Side-chain swaps in an antibody against Replication protein A 14 kDa subunit

The target was human Replication protein A 14 kDa subunit: VDMMDLPRSRINAGMLAQFIDKPVCFVGRLEKIHPTGKMFILSDGEGKNGTIELMEPLDEEISGIVEVVGRVTAKATILCTSYVQFKEDSHPFDLGLYNEAVKIIHDFPQFYPLGIVQHD

The starting antibody Fv, numbered sequentially along each chain, was: VH: EVQLVQSGAEVKKPGSSVKVSCKASGYDLNKYALSWVRQAPGQGLEWMGEINLMFDETYYAQKFQGRVTITADESTSTAYMELSSLRSEDTAVYYCARIGEYFWYIEYWGQGTLVTVSS VL: NFMLTQPHSVSESPGKTVTISCTRSSGSKLSKYVQWYQQRPGSAPTTVIYRANKRASGVPDRFSGSIDSSSNSASLTISGLKTEDEADYYCQSSDVDAYIIVFGGGTKLTVL

All structures and binding outcomes here came from computational prediction rather than measurement.

Round 1. Heavy-chain p.Asn52Asp, in CDR-H2, scored below the starting design, which remained the working design. Asparagine had only grazed target His34 and Pro35, whereas aspartate formed a salt bridge with target Lys32. However, heavy-chain Lys31 lost its backbone hydrogen bond to that lysine, and CDR-H3 contacts shifted. The new charge pair may have cost more than it returned.

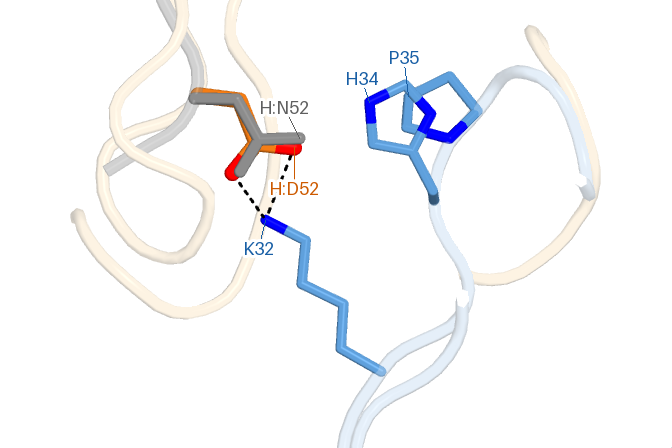
Heavy-chain p.Asn52Asp with target Lys32, His34 and Pro35, showing the old side chain in gray, the new in orange and target residues in blue. In every panel, a dashed line is a polar contact in that particular model; a bond that most other predictions lack is treated as absent in the text.

Round 2. The calculation favored heavy-chain p.Asn30Ser, in CDR-H1, and it entered the working design. Neither asparagine nor the smaller serine touched the target consistently, so the contacts did not explain the gain.

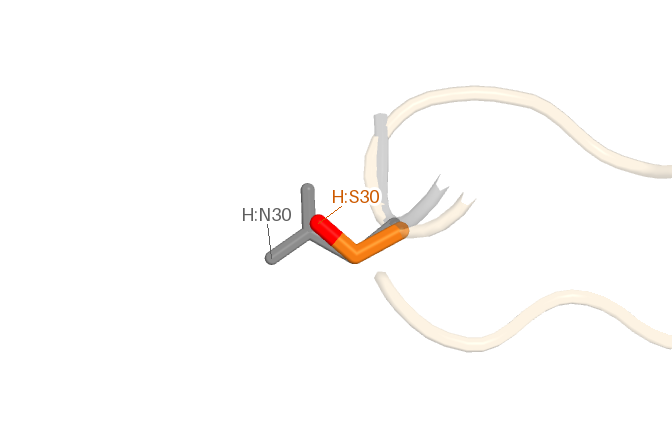
Heavy-chain p.Asn30Ser, with no target residue near enough to draw.

Round 3. Heavy-chain p.Ile99Tyr with light-chain p.Lys32Asn and p.Tyr99Leu was predicted to be severely damaging, and all were discarded. Previously, heavy-chain Ile99 had rested on target Pro35, light-chain Lys32 had formed a salt bridge with target Asp59, and light-chain Tyr99 had lain against target His34 and Thr36. The variant could not be placed reliably on the target, and this round alone could not apportion blame.

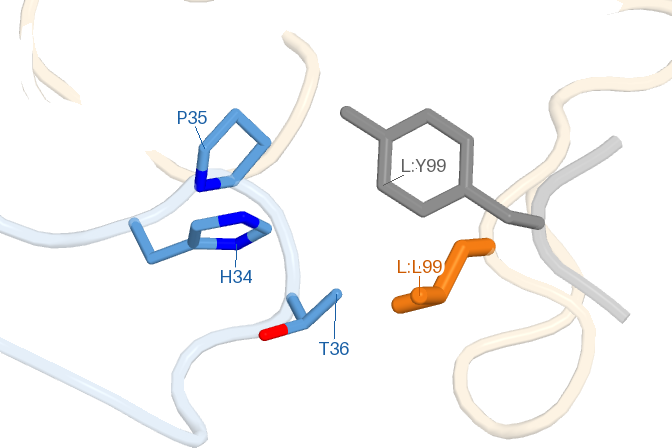
Light-chain p.Tyr99Leu with target His34, Pro35 and Thr36.

Round 4. With heavy-chain p.Trp104Met, in CDR-H3, the antibody was expected to be a weaker binder, so tryptophan stayed. Both side chains touched target Pro35 and Thr36, and methionine added a hydrogen bond between its backbone and that of Pro35. Yet heavy-chain Tyr102 and Phe103 both lost contact with target Glu61. The rigid indole may have supported its loop better than flexible methionine could.

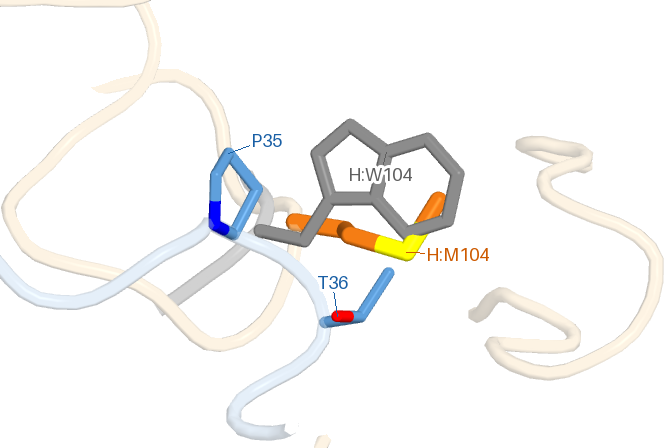
Heavy-chain p.Trp104Met with target Pro35 and Thr36.

Round 5. Heavy-chain p.Tyr32His, in CDR-H1, scored far below the working design and was dropped. Either ring merely brushed target Lys32. Elsewhere, the light chain gained hydrogen bonds to the target backbone, but heavy-chain Phe55, Ile99 and Tyr102 parted from target Ile33, Pro35 and Glu61, respectively. Tyrosine perhaps helped position the surrounding loops.

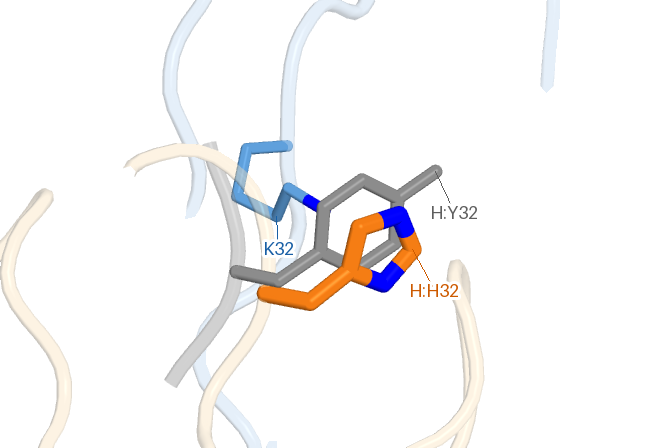
Heavy-chain p.Tyr32His with target Lys32.

Round 6. Light-chain p.Tyr99Leu, in CDR-L3, was strongly disfavored by the calculation and was rejected. Tyrosine had covered target His34 and Thr36, while leucine yielded no trustworthy complex, suggesting that this patch needed a broad aromatic face. This swap could have sufficed for the result in round 3, though that did not clear its companions.

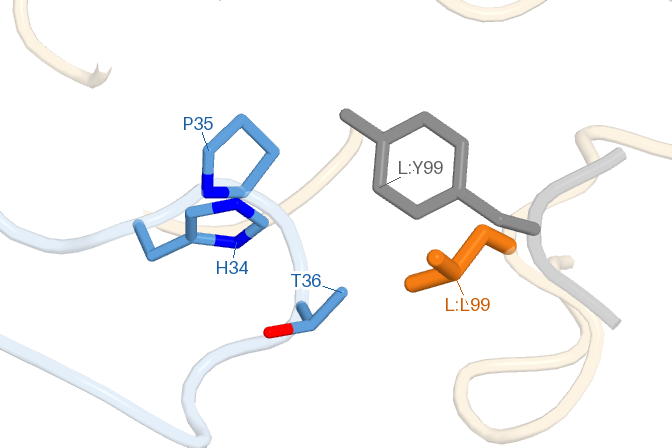
Light-chain p.Tyr99Leu beside target His34, Pro35 and Thr36.

Round 7. Heavy-chain p.Ile99Leu, in CDR-H3, was predicted to be advantageous and was kept. Both isomers rested on target Pro35, but their neighbors rearranged. Heavy-chain Phe103 moved from target Glu61 to Gly37 and Leu58, and heavy-chain Trp104 traded contact with target Thr36 for a backbone hydrogen bond to Pro35. Moving the side chain's branch point may have let the loop settle better, even though light-chain Lys32 lost its salt bridge to target Asp59.

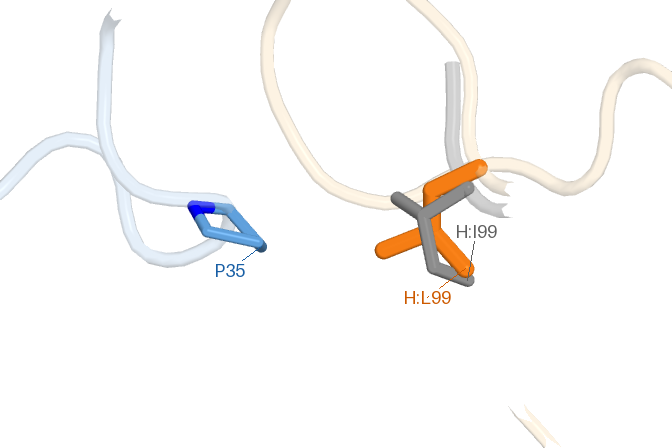
Heavy-chain p.Ile99Leu with target Pro35.

Round 8. Heavy-chain p.Phe55Leu, in CDR-H2, was expected to give a much weaker binder, so phenylalanine remained. Its ring had spanned target Lys32, Ile33, His34, Met39 and Ile41, a patch lying mostly on strands. With leucine, no dependable binding arrangement emerged. Hydrophobicity alone was apparently insufficient without the ring's size and flatness.

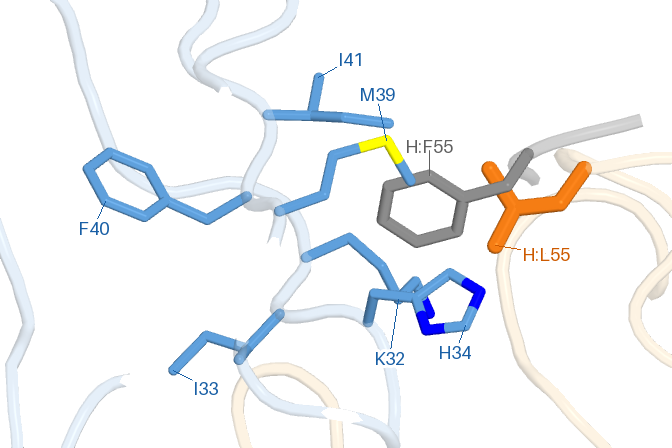
Heavy-chain p.Phe55Leu with target Lys32, Ile33, His34, Met39 and Ile41.

Round 9. Together, heavy-chain p.Lys31Ser, p.Met54Phe and p.Glu107Asp scored below the working design and were set aside. Serine preserved the backbone hydrogen bond to target Lys32. Phenylalanine kept methionine's contact with that lysine but not with target Ile41, and neither acid at position 107 engaged the target steadily. Among other shifts, target Pro35 lost its contact with heavy-chain Leu99 and its hydrogen bond to heavy-chain Trp104. That may have mattered, but no single swap could be held responsible.

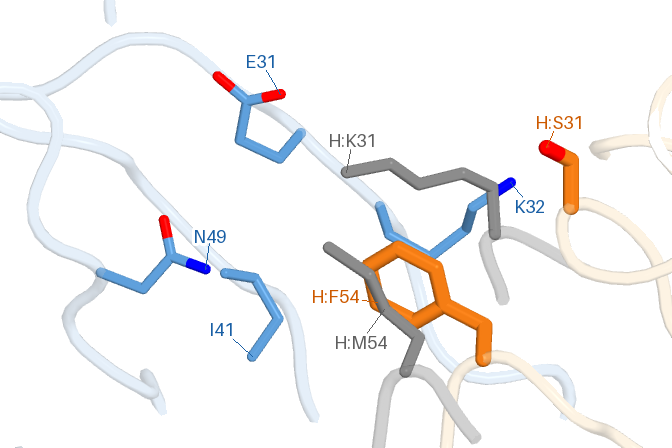
Heavy-chain p.Met54Phe and p.Lys31Ser with target Glu31, Lys32, Ile41 and Asn49.

Round 10. Heavy-chain p.Lys31Gln, in CDR-H1, was predicted to be tolerated, with no clear gain, and the working design kept lysine. The hydrogen bond to target Lys32 persisted. Because it was a backbone bond, the side chain's identity probably mattered little.

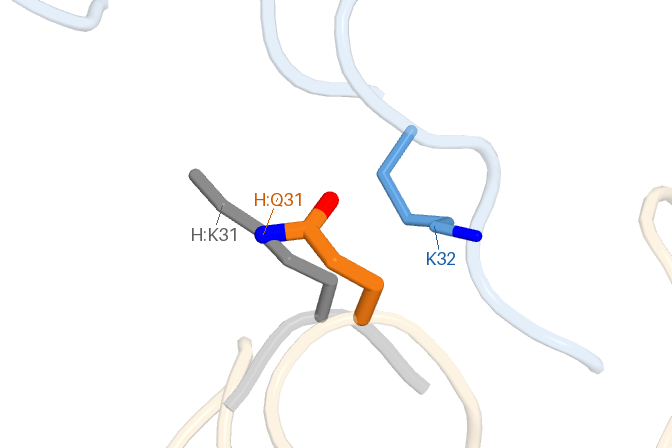
Heavy-chain p.Lys31Gln with target Lys32.

Round 11. Heavy-chain p.Met54Phe and p.Tyr102Gln, with light-chain p.Lys54Arg, were expected to make a stronger binder, and all were carried forward. In CDR-H3, tyrosine had leaned on target Ile33 and Glu61. Glutamine retained the Ile33 contact and hydrogen-bonded to the backbone of target Glu60 and Ile62, a natural role for a flexible amide beside a loop. In CDR-L2, arginine formed a salt bridge with target Glu61, which lysine had scarcely reached. Heavy-chain Phe54 again touched target Lys32 but not Ile41. This round alone could not divide the credit.

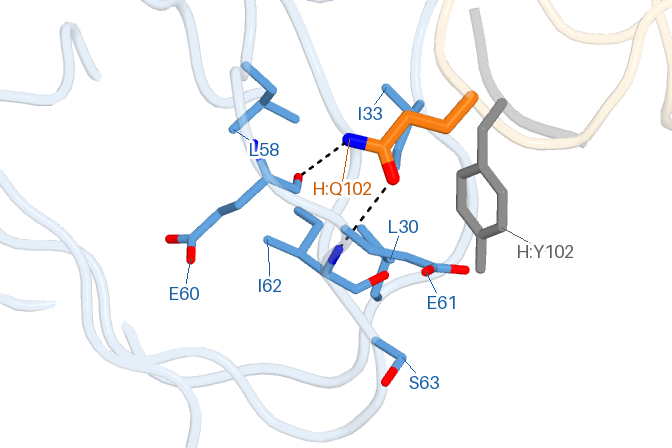
Heavy-chain p.Tyr102Gln with target Ile33, Glu60, Glu61, Ile62 and their neighbors.

Round 12. Light-chain p.Arg54Glu scored about level with the working design, so arginine stayed. The salt bridge to target Glu61 disappeared, and glutamate found no lasting partner. Since even a charge reversal made little difference, that bridge was unlikely to explain the preceding gain.

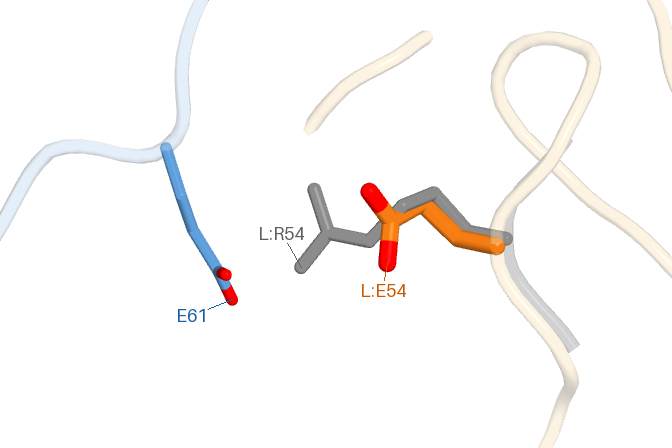
Light-chain p.Arg54Glu with target Glu61.

Round 13. The calculation neither favored nor disfavored light-chain p.Tyr33Arg, in CDR-L1, and it was not adopted. Tyrosine had lain against target Gly37, Pro57 and Leu58, hydrogen-bonding to the Leu58 backbone. Arginine instead touched target Thr36 and bonded to the backbone of Pro35 and Thr36, while light-chain Tyr50 gained a hydrogen bond to target Glu61. One set of interactions seemed to compensate for the other.

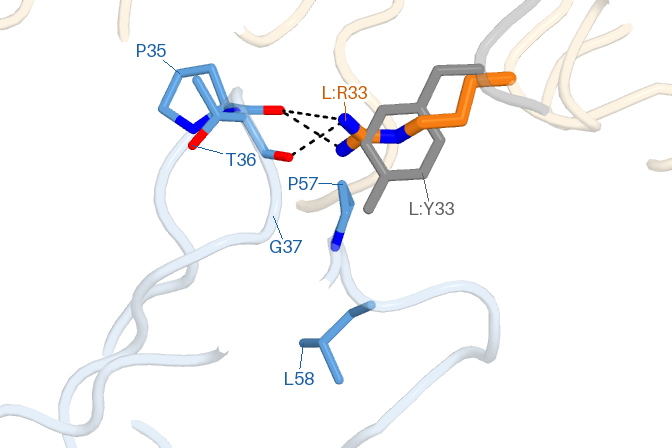
Light-chain p.Tyr33Arg with target Pro35, Thr36, Gly37, Pro57 and Leu58.

Round 14. Heavy-chain p.Lys31Ser, p.Tyr32His and p.Asn52Asp were jointly predicted to be about neutral, leaving the working design unchanged. Serine kept the backbone bond to target Lys32, while histidine and aspartate, like their predecessors, only skimmed target Lys32 and Pro35, respectively. Heavy-chain Glu101 lost a salt bridge to target Lys32, and heavy-chain Phe55 gained contact with target Pro35. Both histidine and aspartate had been disfavored singly in earlier designs, so their effects appeared to depend on the surrounding sequence.

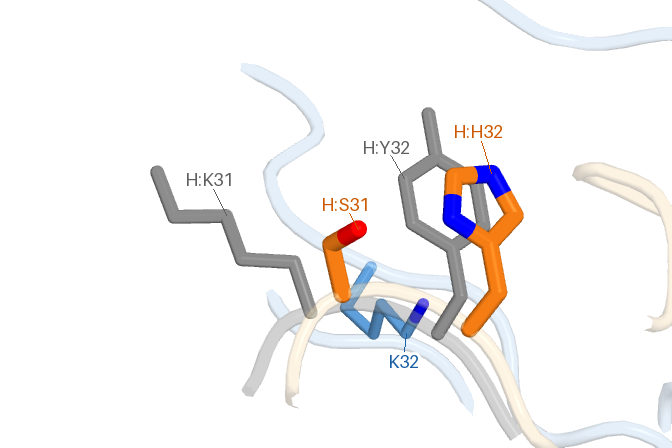
Heavy-chain p.Lys31Ser and p.Tyr32His with target Lys32.

Round 15. On its own, heavy-chain p.Tyr32His scored below the working design and was rejected. Tyrosine's faint contact with target Lys32 vanished, as did the salt bridge from heavy-chain Glu101. Heavy-chain Gln102 also lost its bond to the target Ile62 backbone, and heavy-chain Trp104 left target Thr36. Round 14 had lost the same salt bridge without penalty, so these further CDR-H3 losses were the likelier cause. The accompanying swaps there may have offset histidine's effect.

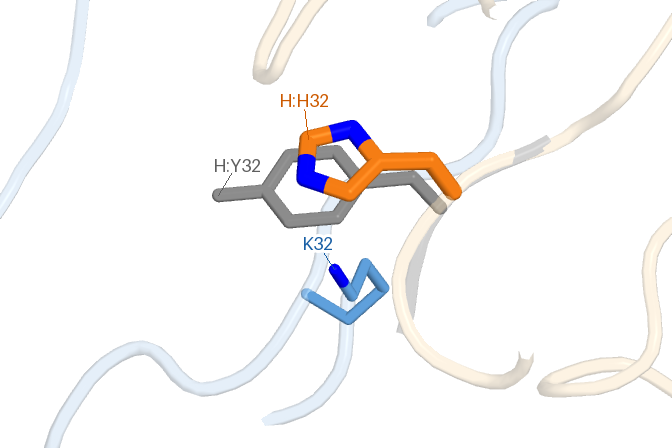
Heavy-chain p.Tyr32His beside target Lys32.

Round 16. Heavy-chain p.Gln102Tyr was predicted to be highly damaging, and glutamine was retained. The restored tyrosine touched target Ile33 and Glu61 and bonded to the Ile62 backbone, but lacked glutamine's bond to Glu60. Heavy-chain Phe103 shifted from target Glu60 and Glu61 to Gly37 and Leu58, and heavy-chain Glu101 lost its salt bridge. This reversal isolated glutamine as an important part of round 11, probably because its slimmer amide fitted the target loop better.

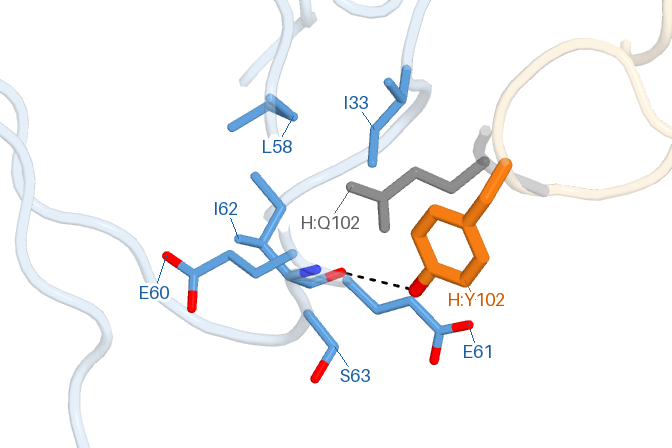
Heavy-chain p.Gln102Tyr with target Ile33, Leu58, Glu60, Glu61 and Ile62.

The best design overall emerged in round 11 and carried heavy-chain p.Asn30Ser, p.Met54Phe, p.Ile99Leu and p.Tyr102Gln, plus light-chain p.Lys54Arg. It scored far above the start, and its interface was predicted with confidence.

Its sequence was: VH: EVQLVQSGAEVKKPGSSVKVSCKASGYDLSKYALSWVRQAPGQGLEWMGEINLFFDETYYAQKFQGRVTITADESTSTAYMELSSLRSEDTAVYYCARLGEQFWYIEYWGQGTLVTVSS VL: NFMLTQPHSVSESPGKTVTISCTRSSGSKLSKYVQWYQQRPGSAPTTVIYRANRRASGVPDRFSGSIDSSSNSASLTISGLKTEDEADYYCQSSDVDAYIIVFGGGTKLTVL

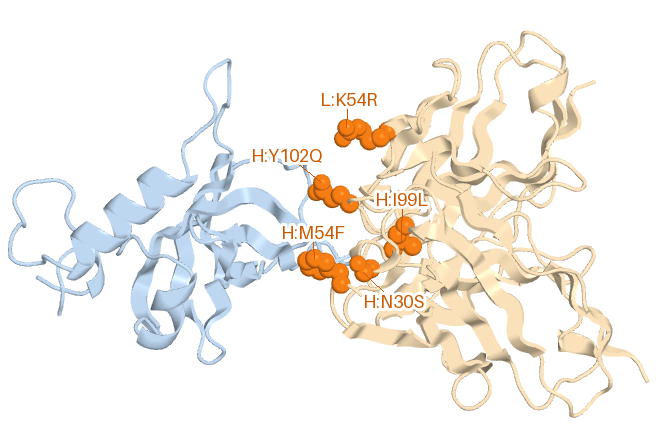
The whole final complex, with the target in pale blue, the antibody in pale orange and side chains that differ from the start as orange spheres.

So what did this target want from a binder? The predictions favored aromatic rings around the target stretch from Lys32 to Ile41: heavy-chain Phe55 on the strands, heavy-chain Trp104 on Pro35 and Thr36, and light-chain Tyr99 on His34 and Thr36. On the heavy chain, they also preferred leucine at 99 against target Pro35, glutamine at 102 to hydrogen-bond with the backbone of target Glu60 and Ile62, and, for no evident reason, serine at 30.

The predictions argued against trading those rings for leucine or methionine, restoring heavy-chain Tyr102, or introducing heavy-chain His32 or Asp52 alone. Heavy-chain position 31 and light-chain positions 33 and 54 were more forgiving. Salt bridges were a poor guide, and the calculation seemed to reward aromatic coverage and a good fit to the target backbone more than added charge pairs.